Client: The target is a DUF1801 domain-containing protein from an unclassified Virgibacillus.

Target sequence: MYGQKTQETDNSVIEFIENGESIERREEAYMLIDVFSEVTGYDPKMWRTGIIGFGKYNYYFPSGHEGEAPLVGFSPRKAKIGLYIEVEDIQCGELLKQLGPYTVGKYCMYINKVEDIHLDTLKAVVKRSVANLQEKHPHGD

Starting minibinder: SEAEVERELLDVLEEIARKLSRGEPVTEEDFDRAREIMSRSDELKRVSKKILDILREMNDDAQGDLPPRPMAVFNALKKNGLGEYFEEAFDSR

The two are predicted to dock like this:
Amino acid sequence: MYGQKTQETDNSVIEFIENGESIERREEAYMLIDVFSEVTGYDPKMWRTGIIGFGKYNYYFPSGHEGEAPLVGFSPRKAKIGLYIEVEDIQCGELLKQLGPYTVGKYCMYINKVEDIHLDTLKAVVKRSVANLQEKHPHGD
Amino acid sequence: SEAEVERELLDVLEEIARKLSRGEPVTEEDFDRAREIMSRSDELKRVSKKILDILREMNDDAQGDLPPRPMAVFNALKKNGLGEYFEEAFDSR
């Protein structure tokens, strides 16, 4: 069952992971796919920005032009793992204290290693980020 | 006209926002277009440097980071007290 579901969705995701990462980073990416898929209910999808995304939403520019973006996701980078989540909008102060070591970038959150992170806390953070985005963008997934 | 200048600026800002959200670099030609458009309005000329500085900072930050969400340009301008220039443009449409 796992192979059928992820096989259709994972072809480009698997190729991305296997071609661009160290062995440790590949294992971490698969662990994060399990975390994000479980919390969101979506299969992983590659976005052209190098983000493994879960779900999507529609946004509207001031002119009325629209586009799509992933609800949440991650990008396994060489030095750090980028978590594409809405940290500033969540008021997760106590929750983030329980997460483990992280840094905040301009547009995302970074962790060094998945083994340093409390995964149940990460699931809670991802869940809140999705809820916040869906409230702001009710027309998307 | 002033409405036309605001419309042209909005089009350029949206293109910059698309490039940033796609991980594409914003070019000097993009910045030059925005500057030229703003130079045609006395009001926008006064804030032109401030707007361009914000856009360049976002472009520089994006080069070493994951891409911003698509609305980040407009959110950044609003946070810096520049949202009224785009709300006025919308009211003219």

Consultant: Nothing here is measured; all structures and effects on binding are a model's predictions.

Client: Is the binder variant E14→Y/R22→Y/G64→T better, worse or the same as the starting design?

Consultant: Far worse, by prediction. Binder E14 originally hydrogen-bonds to target S63 and H65, R22 lies against target R48, and G64 makes little contact. The variant has no reliable placement, so the cause is uncertain. The start remains our reference, the best design so far, on which each trial builds.

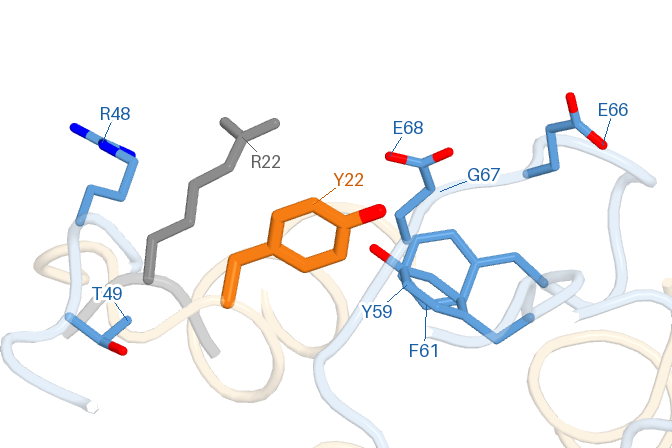
R22→Y overlaid on the earlier pose near target R48 and Y59, with the old side chain gray, the new one orange and target residues blue. These views use one predicted model apiece and draw its polar contacts as dashes; the text goes by what most predictions agree on, which may be fewer bonds.

Client: Is S21→I/R22→Q/M71→E worse at binding than the reference?

Consultant: No, it is predicted to be better, and becomes the reference. The binder shifts, and in helix 1, I21 rests on target Y59, while Q22 hydrogen-bonds to that tyrosine and the target E68 backbone. Removing R22 may also relieve repulsion from target R48. In helix 4, position 71 trades contact with target F61 for a hydrogen bond to target Y57, despite the like charge of target E86 nearby.

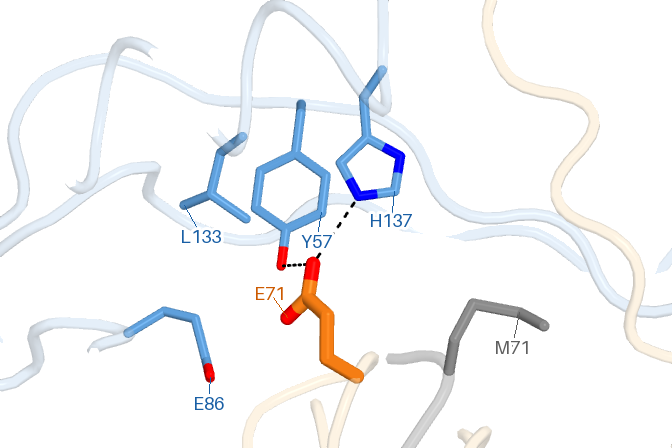
M71→E near target Y57 and E86, with the old binder overlaid on the new pose.

Client: Does Q22→R/E71→M weaken or strengthen the binder's grip?

Consultant: It weakens the predicted grip. R22 turns to target Q4 and T6, and the pair's hydrogen bonds to target Y59, E68 and Y57 disappear. Since binder I21 stays, at least one of Q22 and E71 appears to contribute in its own right.

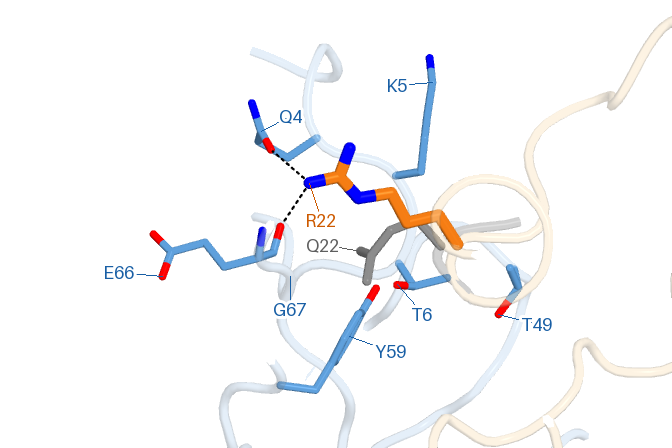
Q22→R near target Q4, T6 and Y59.

Client: Is E14→L/F90→W better, worse or the same?

Consultant: Worse, in the model. Leucine touches target P62 but cannot replace the glutamate's hydrogen bonds to target S63. In helix 5, tryptophan only grazes target Y59 and H137, where phenylalanine packs. The binder shifts, and its Q22 loses its hydrogen bonds too.

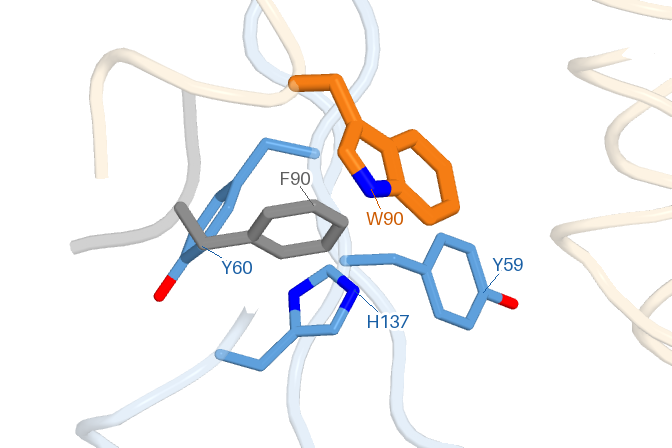
F90→W near target Y59 and H137, with the old binder overlaid on the new pose.

Client: Is D11→S/A17→G worse than the reference?

Consultant: No, it is predicted to bind better, and both helix 1 substitutions carry forward. S11 keeps a hydrogen bond to target H65 and adds one through its backbone. G17 gives up contact with target F61, while binder E15 gains target H65 and binder R18 gains target Y59. Smaller side chains may let the helix settle, though neither is tested alone.

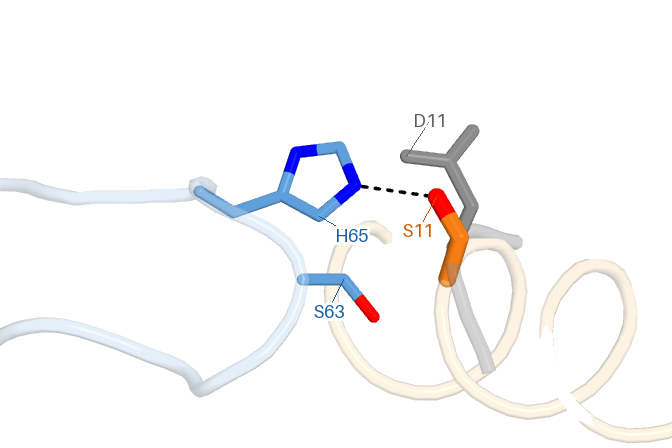
D11→S near target S63 and H65.

Client: Does R18→E/G64→I/F74→R weaken or strengthen the grip?

Consultant: It weakens it, by prediction. E18 loses the arginine's packing on target Y59, and I64 remains peripheral. In helix 4, F74 lies against target Y59, Y60 and F61; arginine keeps the last and bonds to the target Y60 backbone, perhaps a poor exchange for a ring among aromatic neighbours.

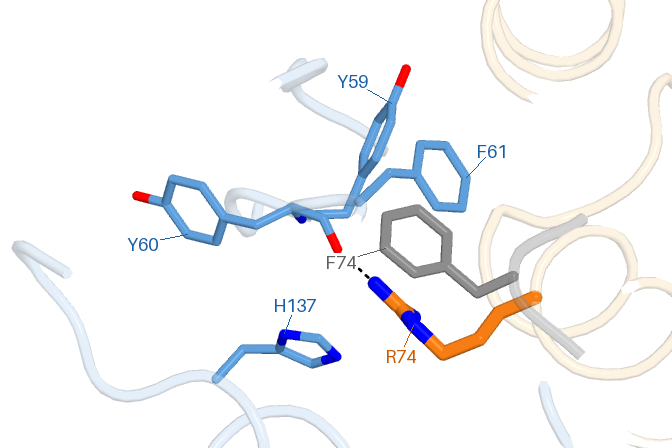
F74→R near target Y59, Y60 and F61.

Client: How does S11→V/R69→K/V73→E compare with the reference?

Consultant: It is computed to be far worse, with no dependable pose. In the reference, binder loop residue R69 forms a salt bridge with target E86 and hydrogen-bonds to target Y57 and the target P70 and L71 backbones. Lysine keeps the charge but lacks arginine's broad array of donors. The other substitutions remove a hydroxyl beside target H65 and put charge where valine meets target F61, so any could contribute.

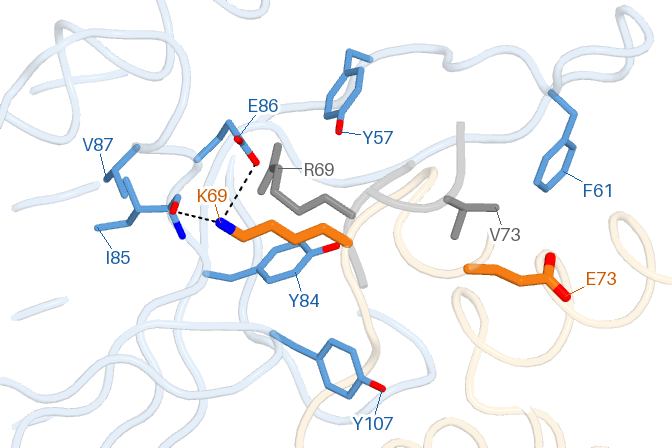
R69→K/V73→E near target Y57, F61 and E86.

Client: Is G17→W/Q22→S/F90→W worse at binding?

Consultant: Yes, it is predicted to be worse. W17 reaches target F61 and W90 retains target Y59, but the shorter S22 loses the bonds to target Y59 and E68. Binder S11 also releases target H65. The added bulk apparently does not repay those losses.

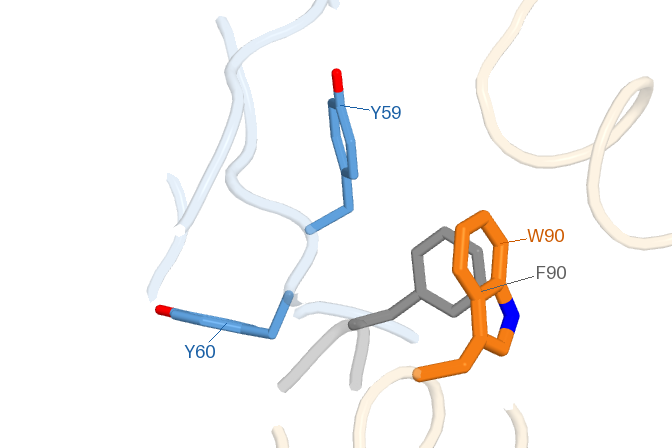
F90→W near target Y59 and Y60, with the old binder overlaid on the new pose.

Client: Does L10→I/V73→I weaken or strengthen the grip?

Consultant: Neither; the modelled grip is essentially unchanged, and the reference stays. Position 10 still only brushes target S63, and isoleucine at 73 covers target F61 as valine does, consistent with their similar branched, nonpolar shapes.

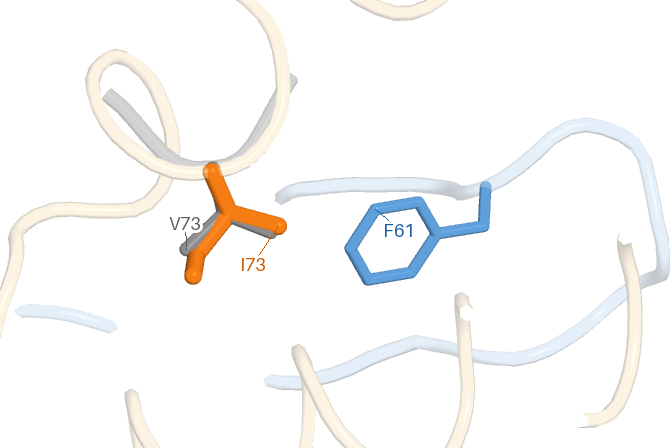
V73→I beside target F61.

Client: Is L10→V/D61→S/F90→W better, worse or the same?

Consultant: About the same in the model, so it is not kept. V10 makes no lasting contact, W90 keeps target H137 but loses target Y59, and S61 in helix 3 gives up a salt bridge to target K106. That bridge seems dispensable.

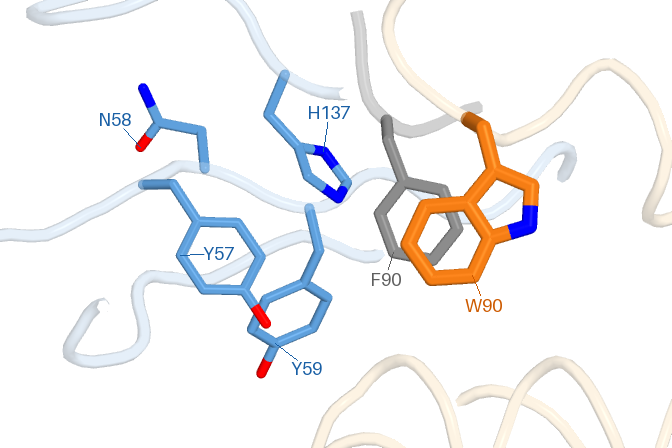
F90→W near target Y59 and H137.

Client: Is E15→A/R18→Y/R69→N worse than the reference?

Consultant: Yes, far worse by prediction. N69 still touches target Y84 and gains a backbone bond to target Y107, but this short, neutral residue loses the arginine's polar network. In the shifted pose, A15 scarcely reaches target H65, and position 18 moves from target Y59 to target F61 and H65.

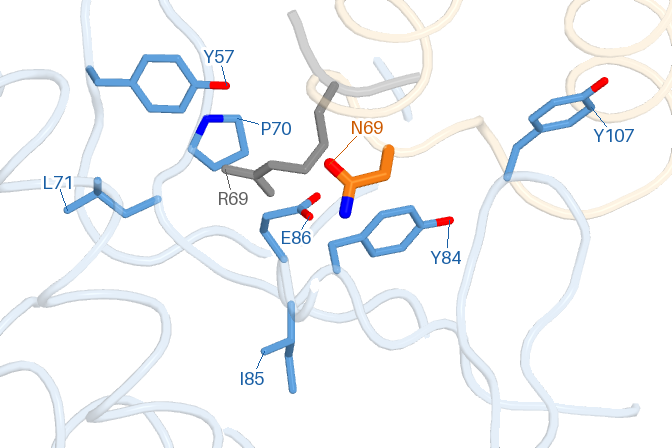
R69→N near target Y84, E86 and Y107.

Client: Does E15→P/L66→P/E71→Q weaken or strengthen the grip?

Consultant: It greatly weakens the predicted grip. The binder's loop residue L66 nestles among target S75, G82, Y84 and C108; proline retains only the tyrosine. P15 loses target H65 and may distort helix 1, since proline lacks a backbone hydrogen-bond donor. Q71 loses target Y57 as the binder moves.

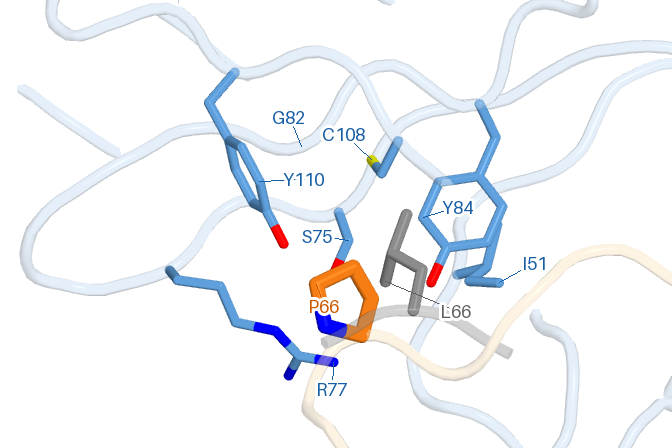
L66→P near target G82, Y84 and C108.

Client: Is R18→E/I21→S better, worse or the same?

Consultant: Far worse, as modelled. Both original residues lean on target Y59, and I21 also on target F61. After a shift, E18 contacts both rings, but S21 bonds to target T6 instead, and binder S11 loses target H65. New contacts need not compensate for a displaced interface.

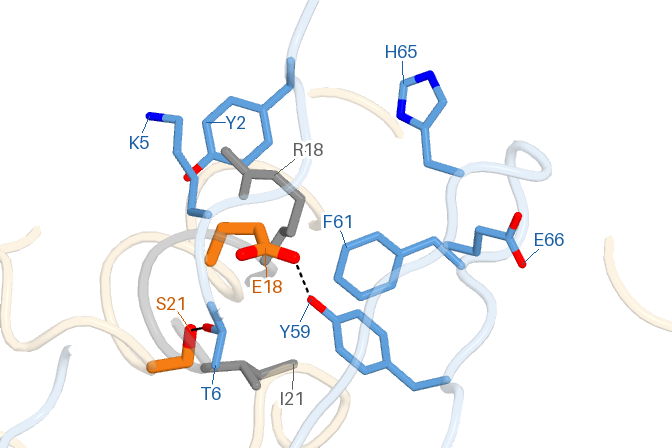
R18→E/I21→S near target T6, Y59 and F61.

Client: Is A89→I/F90→H worse at binding?

Consultant: No, it is predicted to be equivalent, and the reference stands. Position 89 loses a backbone bond to target Y60, and H90 no longer holds target Y59 or H137. These helix 5 contacts appear to contribute little.

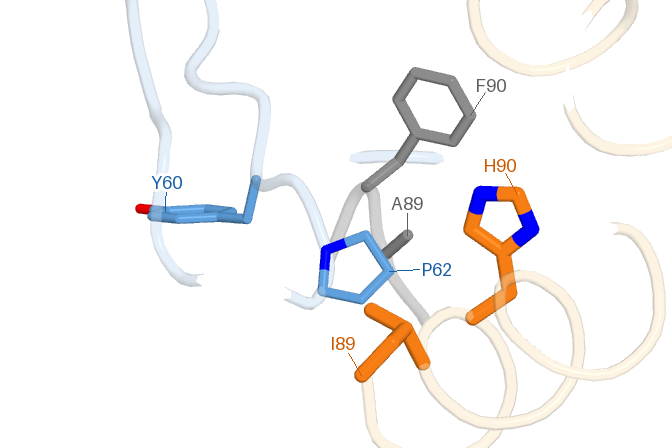
A89→I/F90→H near target Y60 and P62, with the old binder overlaid on the new pose.

Client: Does E15→D/R69→A/V73→A weaken or strengthen the grip?

Consultant: It weakens the computed grip greatly. Each side chain shortens, and the pose changes: D15 loses target H65, A69 loses the network around target E86, and A73 leaves target F61. Keeping the charge at 15 does not preserve its contact here.

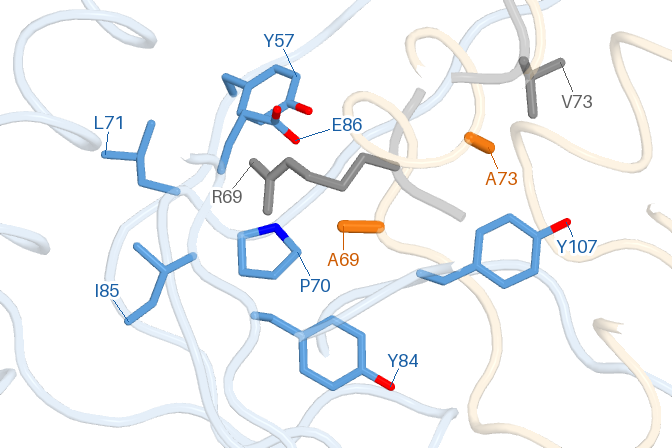
R69→A/V73→A near target Y84, E86 and Y107.

Client: How does L10→M/R69→W/L77→M compare with the reference?

Consultant: It is predicted to be far worse. W69 lies against target Y84, I85 and E86, but without the arginine's salt bridge or hydrogen bonds, suggesting that bulk is no substitute. The binder shifts, and neither methionine holds a contact, whereas L77 touches target F61.

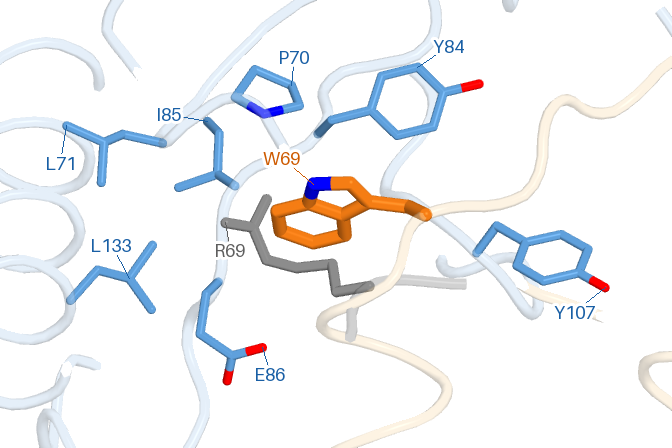
R69→W near target Y84, I85 and E86.

Client: Is Q22→E/P70→R/F74→V worse than the reference?

Consultant: Yes, far worse in the model. E22 keeps the glutamine's hydrogen bonds, so suspicion falls more on helix 4. Binder P70 fits against target Y57, Y59 and A69, whereas arginine hardly engages, and V74 loses the target's aromatic patch as the pose shifts.

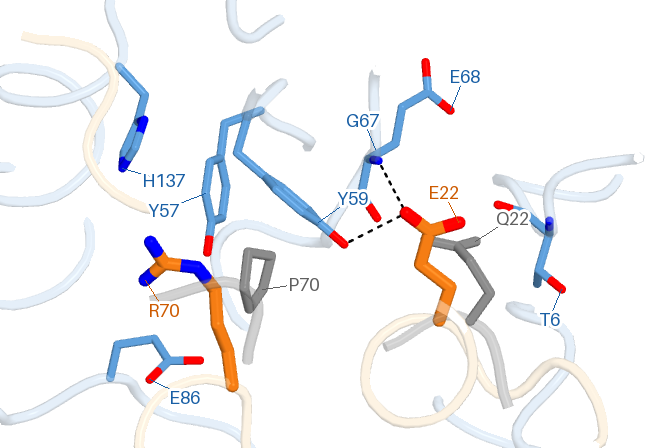
Q22→E/P70→R near target Y57, Y59 and E68.

Client: Does D65→G/F90→Y/R93→H weaken or strengthen the grip?

Consultant: It strengthens the predicted grip, giving a new reference. Position 65 swaps contacts with target Y110 for a backbone hydrogen bond to target R77. Glycine's flexibility may help the loop settle, as binder L66 gains target L83 and binder R69 bonds to the target Y84 backbone. Y90 moves from target Y59 and H137 to target P62, while H93 stays marginal. The trial cannot apportion credit.

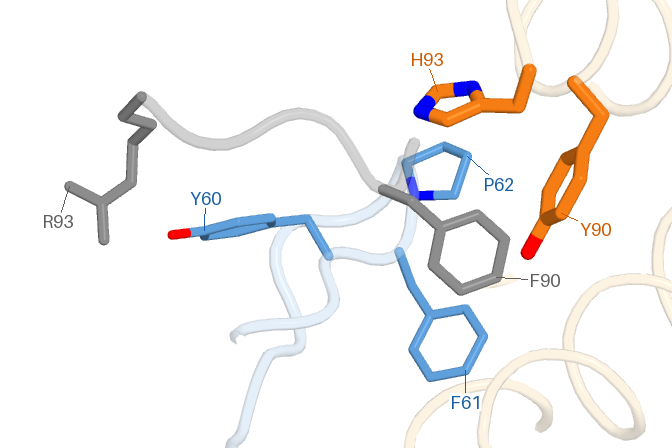
F90→Y/R93→H near target Y60 and P62, with the old binder overlaid on the new pose.

Client: Is R18→A/A72→T/E84→R better, worse or the same?

Consultant: Worse, by prediction. A18 largely loses target Y59, and binder E15 loses its hydrogen bond to target H65. New packing between T72 and target Y107 apparently fails to compensate. Binder position 84 has no stable contact either way.

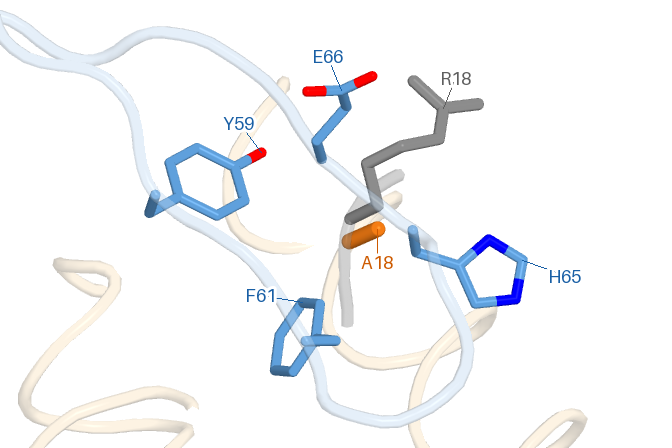
R18→A near target Y59, F61 and H65.

Client: Which design is best overall?

Consultant: The one carrying D11→S/A17→G/S21→I/R22→Q/D65→G/M71→E/F90→Y/R93→H. It is predicted to bind far better than the start, with a confidently modelled interface.

Final sequence: SEAEVERELLSVLEEIGRKLIQGEPVTEEDFDRAREIMSRSDELKRVSKKILDILREMNDDAQGGLPPRPEAVFNALKKNGLGEYFEEAYDSH

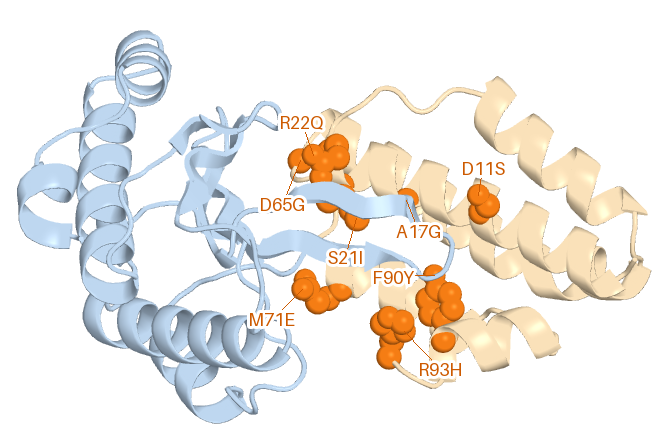
The final complex, with the target pale blue, the binder pale orange and side chains that differ from the start as orange spheres.

Client: What does this target want from a binder?

Consultant: The substitutions come in groups, so individual preferences are inferences. In the binder's loop, the predictions favor flexible G65, nonpolar L66 against target Y84 and C108, and especially R69, which joins a salt bridge to target E86 with hydrogen bonds to the target backbone. Every variant replacing that arginine fares far worse.

Over the target's aromatic Y57, Y59 and F61, they favor packing from the binder's long R18 and nonpolar I21, P70, V73, F74 and L77, edged by hydrogen bonds from Q22 and E71. The binder's polar S11, E14 and E15 suit target S63 and H65, alongside a small residue at binder position 17.

Binder positions 10, 61, 89 and 90 tolerate some change, as does 73 if it takes isoleucine. The predictions argue against proline at 15 or 66, shortening the main packing residues, adding charge at 70, 73 or 74, and trading hydrogen bonds for bulk.